# Reshaping an antibody's interface with a Streptomyces response regulator

The target is a response regulator from an unclassified Streptomyces, and the sequence shown may be just one domain of it.

Target: MNTSPADSCSILIVDDMEENLIAFEAVLGPLHQHLVHARSGEQALKAMLRQEFAVVLLDVRMPGMDGFETAANIKRLDQTKDVPVILVTGTEPGADYTYRGYAIGAADFITKPIDPWVLRTKVNVFLDLYRKNRQLATRGQPSDADRLAEITEQLAQIELLLRNKPEAETAHLADRIAEVERAVGTLLPGRTGHYSA

The binder is an antibody Fv, made of heavy and light variable domains.

Starting design: VH: EVQLVESGGGLVKPGGSLKLSCAASGFTFGYYWMSWVRQTPEKRLEWVAMINRNGSQKYYPDSVKGRFTISRDNAKNTLYLQMSSLRSEDTAMYYCARAEVLKSFDYWGQGTLVTVSA VL: DIQMTQSPASQSASLGESVTITCLASQTIDMDLAWYQQKPGKSPQLLIYAADFLADGVPSRFSGSGSGTKFSFKISSLQAEDFVSYYCQQNYDYPLTFGGGTKLEIK

Folding the sequences together gives this model.
């Protein structure tokens, strides 16, 4: 088990159908994290006001406030805007669907039917990021250079783990991580990432 | 700055009809649910209608259901309330309100007065 | 329909005092309650949402508390501009409903 009780994180799962929530519980249960359900975008936002979440799994198709609207609302509220959102879709998203999701600020997508390995892998990325960010926040204020160097190291480790996976979907995520690494690296004068440190 | 400006109020006889408008500016109108809320002469606040971002979902209390229709034109940044079969108890100041994500109303217009009287 | 019973209907107080206004819901509304201030001749303004979160720009002398069916709104250290009307509103279920209002008057 890779987590202690003190390092346990909360994951918010948003889907209007109880059957889907039960399925997510079954797939994510082995991670031994706190799984919280919401059956609407409004319920999700209320939950997020009352506790912190490492990641939100957000179904796109819901009555009333759909997943895109919910994600946009999450990103507009100061209390919730920094929580990463994975959008869950019922079909392969087209280019327009993908651009709309990323324009709103979604961190990633996953398509139904859910592959348990893909879901756990994506969620673990955000759990690791959440724990690292919490560690940085509890230290004394390190310099921006120290923060960037730590983030670059974390991104490199995540990219390596993703490239060792057999799924083409994880290769896309690894490419996105590599783009962030390069962007962060341009802010570290005289360095080429954590490996050179 | 967020601005909501209502218009279209006035004096109307019972059974009559009236259409209210609300011009919105200072925010992305199509990203928000919008509402009409009225205040009676006795100073009671009554929610009248709610509409989602694209107008596909509309909500009303029983007191106005079937008589009032909320609508929006996102290209014109305008909210509407079509009122028909008006009654004396519909006499009120009608406010256009922006609904925040949890159905509280974070911005209100100045209101437009509707008086229903013989 | 969820009825909101707001009390008192009016209250007198002096500058610098604290006052508390209550709203009772006819059924549980979890924490889905907002508080509004309305100055004479003006539209309402949101003060508190989700029972206890201050809206942007609202002074910290305003606070809200409660859950379920009983909610309180408190003004600490009353200022001259606070002697106006206040309303609660539940947003748990349709139809959205308001309390009857409380007029706060200076002694």
């Amino acid at each position: 088990m890779n987590t202690s009780p003190a390092d346990s994180c909360s994951i918010l799962i948003v889907d209007d159908m109880e059957e889907n929530l039960i399925a997510f519980e079954a797939v994510l249960g082995p991670l031994h994290q706190h799984l919280v359900h919401a059956r609407s975008g409004e319920q999700a936002l209320k939950a997020m006001l009352r506790q912190e979440f490492a990641v939100v799994l957000l179904d796109v198709r819901m009555p009333g406030m759909d997943g895109f609207e919910t994600a946009a609302n999450i990103k507009r509220l100061d209390q919730t805007k920094d929580v990463p959102v994975i959008l869950v879709t019922g079909t392969e998203p087209g280019a327009d669907y993908t651009y709309r999701g990323y324009a709103i600020g979604a961190a990633d997508f996953i398509t139904k039917p859910i592959d348990p390995w893909v879901l756990r892998t994506k969620v673990n990325v955000f759990l690791d990021l959440y724990r690292k960010n919490r560690q940085l926040a509890t230290r004394g204020q390190p310099s921006d250079a120290d923060r960037l160097a730590e983030i670059t190291e974390q991104l490199a480790q995540i990219e390596l783990l993703l490239r060792n996976k057999p799924e083409a979907e994880t290769a896309h995520l690894a490419d996105r991580i590599a783009e962030v690494e390069r962007a962060v690296g341009t802010l570290l004068p005289g360095r080429t990432g954590h490996y050179s440190a | 700055e967020v601005q909501l400006v209502e218009s279209g109020g006035g004096l109307v006889k019972p059974g009559g009809s009236l259409k209210l408008s609300c011009a919105a500016s200072g925010f992305t109108f199509g990203y928000y649910w919008m509402s009409w809320v009225r205040q009676t002469p006795e100073k009671r606040l009554e929610w009248v209608a709610m509409i989602n971002r694209n107008g596909s979902q509309k909500y009303y209390p029983d007191s106005v259901k079937g008589r009032f229709t909320i609508s929006r034109d996102n290209a014109k940044n305008t909210l509407y309330l079509q009122m028909s079969s008006l009654r004396s108890e519909d006499t009120a100041m009608y406010y256009c309100a922006r609904a925040e994500v949890l159905k509280s109303f974070d911005y209100w217009g100045q209101g437009t007065l509707v008086t229903v009287s013989a | 329909d969820i009825q909101m019973t707001q009390s008192p209907a009016s209250q007198s107080a002096s500058l610098g005092e604290s006052v508390t206004i209550t709203c009772l819901a006819s059924q549980t509304i979890d924490m889905d309650l907002a508080w509004y201030q309305q100055k004479p001749g003006k539209s309402p303004q949101l003060l508190i949402y989700a029972a206890d979160f201050l809206a942007d720009g609202v002074p910290s002398r305003f606070s809200g508390s409660g859950s379920g069916t009983k909610f309180s709104f408190k003004i600490s250290s009353l200022q001259a501009e606070d002697f106006v009307s206040y309303y609660c509103q539940q947003n748990y279920d349709y139809p959205l409903t308001f309390g009857g209002g409380t007029k706060l008057e200076i002694k």

The site comprises helical residues E42, L45, K46, L49, R50, E69, N73 and R76, and loop residues P63, G64, M65 and L77. Target residues have no prefix, while the antibody's carry H: or L: and are numbered sequentially along each chain.

All structures and binding outcomes here are computational predictions, plausible estimates rather than measured results. Each design is built on and compared with the incumbent, the best design so far.

## Polar contacts at E69 and K46

The first design replaces W with R at position H:33 in CDR-H1, where the tryptophan hydrogen-bonds to E69. Per the model, this probably impairs recognition of the target severely, and no reliable pose emerges. Arginine could in principle pair with a glutamate, but its flexible chain may be a poor substitute for a rigid ring that holds a hydrogen-bond donor in place.

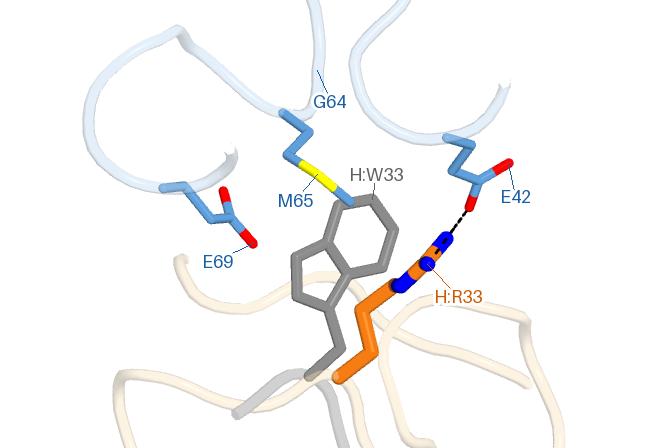
W to R at position H:33 near E42, G64, M65 and E69, with the old side chain gray, the new one orange and target residues blue. Here and below, any dashes link polar atoms that lie close in one sampled model; the text follows the consensus of the predictions, so the two can differ.

Next comes D to T at position L:32 in CDR-L1. The aspartate rests against K46 and forms a salt bridge with it. Predicted binding worsens sharply, and the model cannot place the antibody with confidence. Threonine is polar but neutral, so the lysine presumably misses its countercharge.

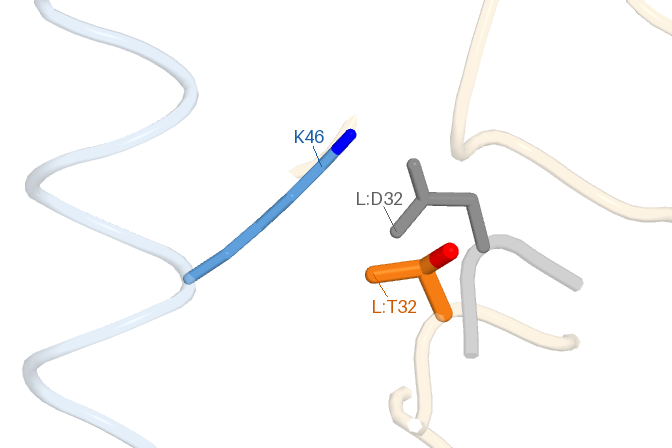
D to T at position L:32, beside K46.

## CDR-H3 and its neighbors

One design combines L to M at position H:102, Y to E at L:49, D to E at L:52 and N to M at L:91. In the incumbent, CDR-H3's H:L102 lies against K46, framework residue L:Y49 hydrogen-bonds to Q79, L:D52 pairs with R50, and L:N91 grazes K46. The variant's affinity is estimated to be far lower than the incumbent's. Its pose is uncertain, and no single replacement can be blamed.

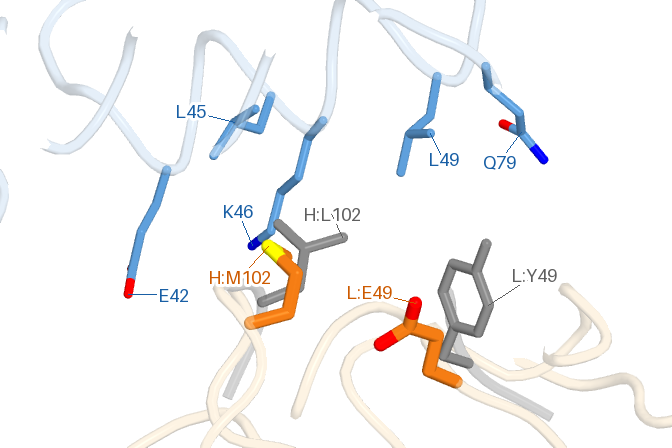
L to M at position H:102 and Y to E at L:49, with E42, L45, K46, L49 and Q79.

Another combines Y to F at position H:31, L to E at H:102, D to F at L:32 and F to L at L:53. H:Y31 only brushes R76, H:L102 and L:D32 both meet K46, and L:F53 leans on L49 and R50. With these replacements, the complex is expected to form less readily, and no dependable pose appears. Removing the L:32 charge may contribute, though the other changes cloud the picture.

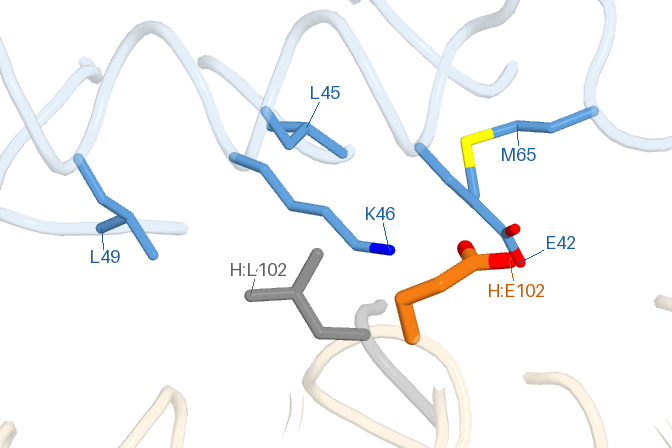
L to E at position H:102, laid onto the earlier design's pose near E42, L45, K46, L49 and M65.

The following design makes only L to Y at position H:102, where leucine contacts K46 alone. The model suggests that this enhances recognition, and it becomes the incumbent. Tyrosine reaches L45 and L49 as well as K46. Elsewhere, H:R53 gains a salt bridge with E69 and L:N91 a hydrogen bond to K46. The broad ring likely covers a greasy patch formed by the target's leucines and the lysine's hydrocarbon stem.

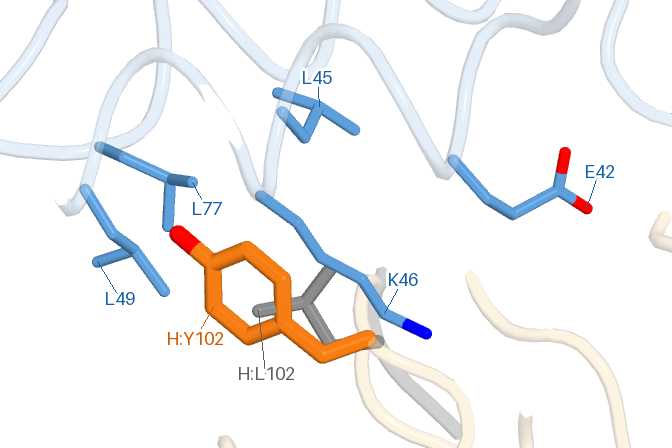
L to Y at position H:102, among E42, L45, K46, L49 and L77.

On that background come Y to W at position H:32, W to E at H:33, Y to H at H:59 and Y to Q at H:102. H:Y32 and H:Y59 lightly touch R76 and G64, respectively. H:W33 sits against G64 and E69, hydrogen-bonding to the latter, and H:Y102 covers its patch. Modelled binding worsens greatly, leaving the pose unresolved. Losing the rings at H:33 and H:102, or putting an acid near E69, could each be responsible.

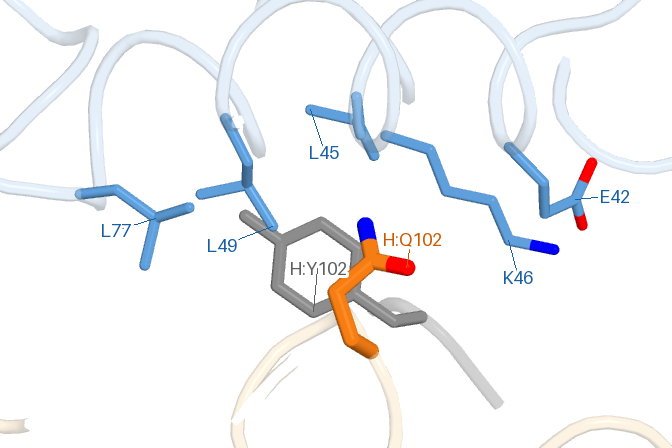
Y to Q at position H:102, with E42, L45, K46, L49 and L77.

The adjacent replacement is V to Q at position H:101, where valine nestles against L45 and N73. Estimated affinity is close to that of the incumbent, which stays. Glutamine keeps both contacts and adds L77. This partly polar spot seems to accept either side chain, and an extra contact need not bring a gain.

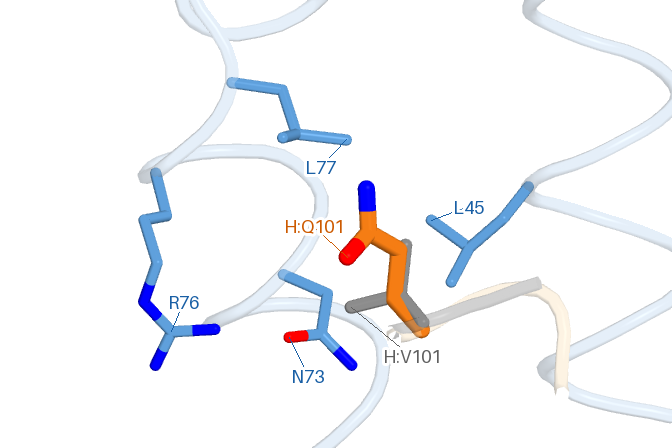
V to Q at position H:101, near L45, N73, R76 and L77.

## The light chain at R50, K46 and E42

In CDR-L2, D to E at position L:52 now appears alone, lengthening a side chain that forms a salt bridge with R50. The complex is predicted to form less readily. Glutamate makes no lasting target contact, and R50 also loses its backbone hydrogen bond with L:A50 and its packing with L:F53. The charge is unchanged, so the extra methylene probably upsets the geometry around the arginine.

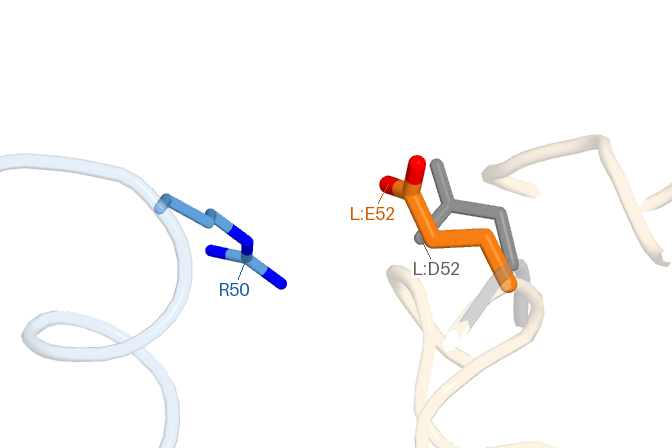
D to E at position L:52, beside R50.

Returning to the salt-bridge partner of K46, the next design makes D to L at position L:32. According to the model, recognition probably suffers badly, and no trustworthy pose results. Leucine roughly resembles aspartate in shape but has no charge. Together with the threonine and phenylalanine variants, this suggests that K46 needs an acid here.

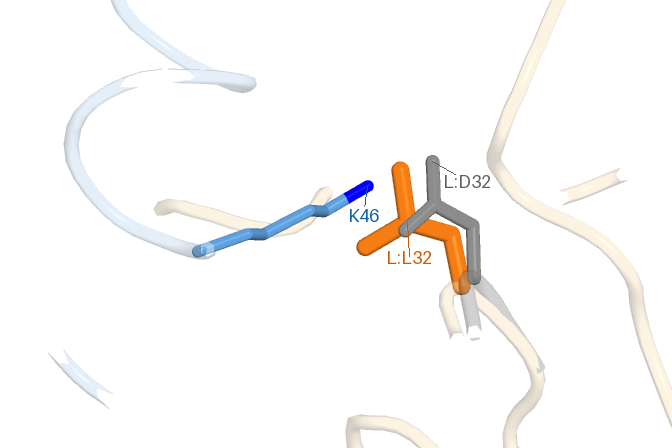
D to L at position L:32, laid onto the earlier design's pose beside K46.

Next door is M to Y at position L:31, where methionine lies along R50. Computed binding improves, making this the incumbent. Tyrosine also lies against R50, although L:F53 loses its contact with that arginine and H:Q57 loses a hydrogen bond to the G64 backbone. An aromatic face often suits arginine's flat, charged end, which may outweigh those losses.

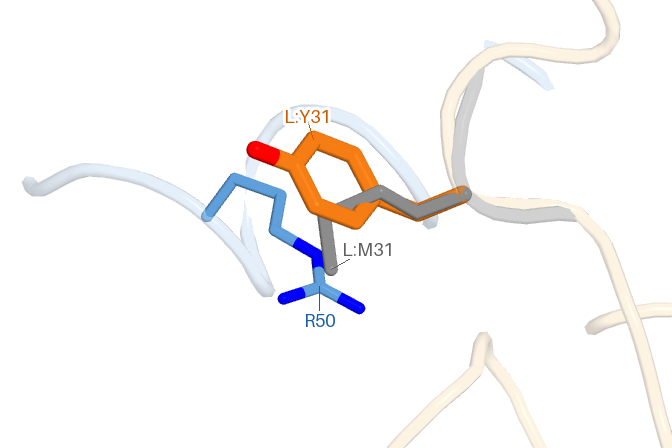
M to Y at position L:31 beside R50, with the old binder laid onto the new pose.

In CDR-L3, Y to S at position L:94 removes a ring that only skims E42. Affinity is estimated to fall far below the incumbent's. Serine has no persistent target contact, while H:Q57 regains its bond to G64. These contacts do not explain the drop; perhaps the tyrosine supports the antibody's own loops.

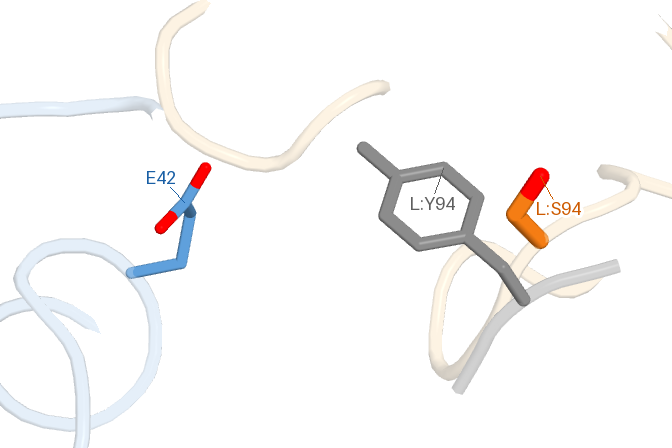
Y to S at position L:94, near E42.

## From E69 across to E42

A design spanning both chains makes R to Y at position H:53, Y to L at H:102, Y to G at L:31 and D to S at L:52. H:R53 adjoins E69, H:Y102 covers L45, K46 and L49, and L:Y31 rests on R50. L:D52 forms salt bridges with R50 and, in this model, R191. The complex is expected to form much less readily, and its arrangement is unclear. Stripping away both newly acquired rings and an acid is plausibly costly, but the effects cannot be separated.

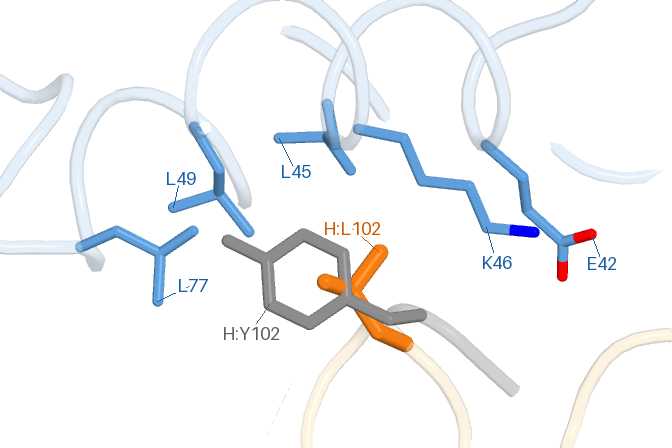
Y to L at position H:102, with E42, L45, K46, L49 and L77.

Back in CDR-H3, K to R at position H:103 exchanges a residue that lies against E42 and forms a salt bridge with it. Per the model, recognition probably remains intact, and the incumbent stays. Arginine makes the same contacts, suggesting that either positive side chain serves.

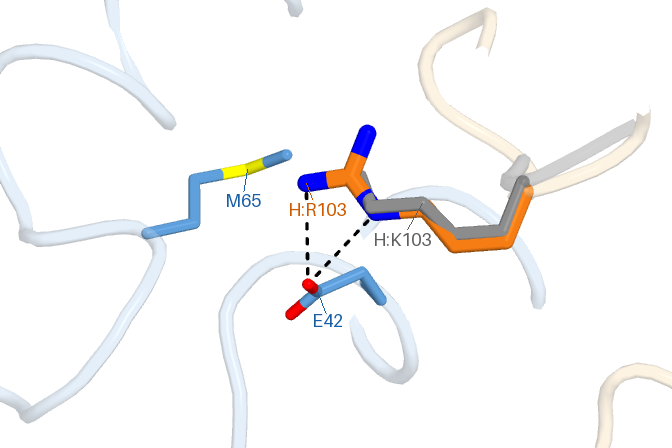
K to R at position H:103, near E42 and M65.

K to R at position H:103 then recurs alongside Y to E at H:31, Q to N at H:57 and Y to N at L:92. Beforehand, H:K103 pairs with E42, H:Y31 has no stable target contact, H:Q57 in CDR-H2 touches G64, and L:Y92 grazes K46. Predicted binding improves, and the new incumbent carries all four replacements. H:N57 keeps the G64 contact and adds a hydrogen bond to its backbone, while contacts at the other three positions are unchanged. The shorter amide may fit this loop better, but no design isolates it, so the credit belongs to the combination.

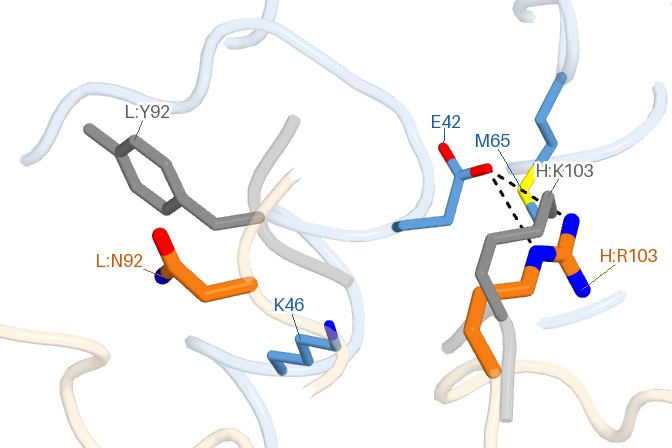
K to R at position H:103 and Y to N at L:92, with E42, K46 and M65.

## CDR-H1

The replacement Y to S at position H:32 concerns a tyrosine that touched R76 at the start but now has no consistent target contact. Estimated affinity is lower than the incumbent's. Serine makes no steady contact either, yet H:R103 stops packing against E42 and L:N91 loses a hydrogen bond to K46. The ring may help position neighboring loops.

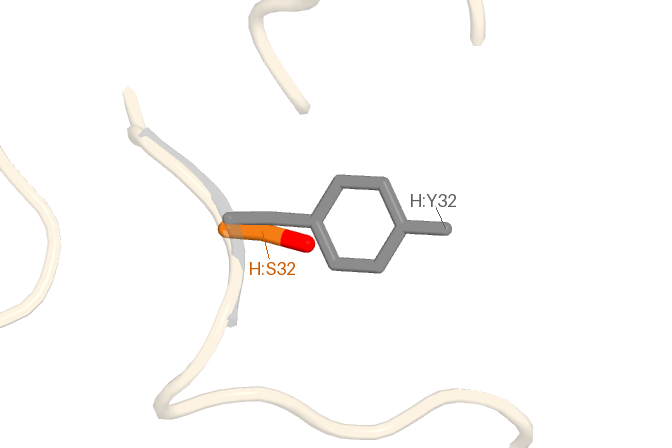
Y to S at position H:32, with the old binder laid onto the new pose and no target residue close enough to draw.

## What the target wants

The best design carries H:E31, H:N57, H:Y102, H:R103, L:Y31 and L:N92. It is predicted to bind far better than the starting antibody, with a confidently modelled interface.

Final design: VH: EVQLVESGGGLVKPGGSLKLSCAASGFTFGEYWMSWVRQTPEKRLEWVAMINRNGSNKYYPDSVKGRFTISRDNAKNTLYLQMSSLRSEDTAMYYCARAEVYRSFDYWGQGTLVTVSA VL: DIQMTQSPASQSASLGESVTITCLASQTIDYDLAWYQQKPGKSPQLLIYAADFLADGVPSRFSGSGSGTKFSFKISSLQAEDFVSYYCQQNNDYPLTFGGGTKLEIK

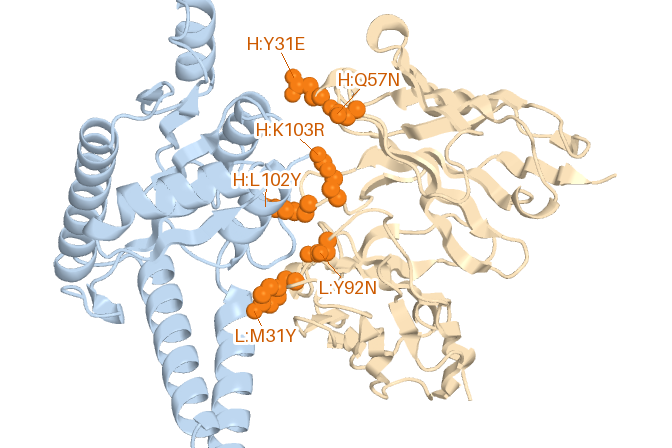
The final complex, with the target pale blue, the binder pale orange and side chains that differ from the start as orange spheres.

The predictions favor aromatic cover framed by matched charges. Tyrosine at H:102 spans L45, K46 and L49, tyrosine at L:31 meets R50, and tryptophan at H:33 lies on G64 and M65 while hydrogen-bonding to E69. Aspartates at L:32 and L:52 answer K46 and R50, and lysine or arginine at H:103 answers E42. In the final model, H:R53 pairs with E69, H:N52 and H:N57 bond to the G64 backbone, and L:N91 bonds to K46. H:101 tolerates valine or glutamine.

The predictions argue against neutralizing L:32, lengthening L:52 to glutamate, or trading H:W33 for arginine. They also discourage shrinking H:Y32 or L:Y94 to serine, however little those rings touch the target.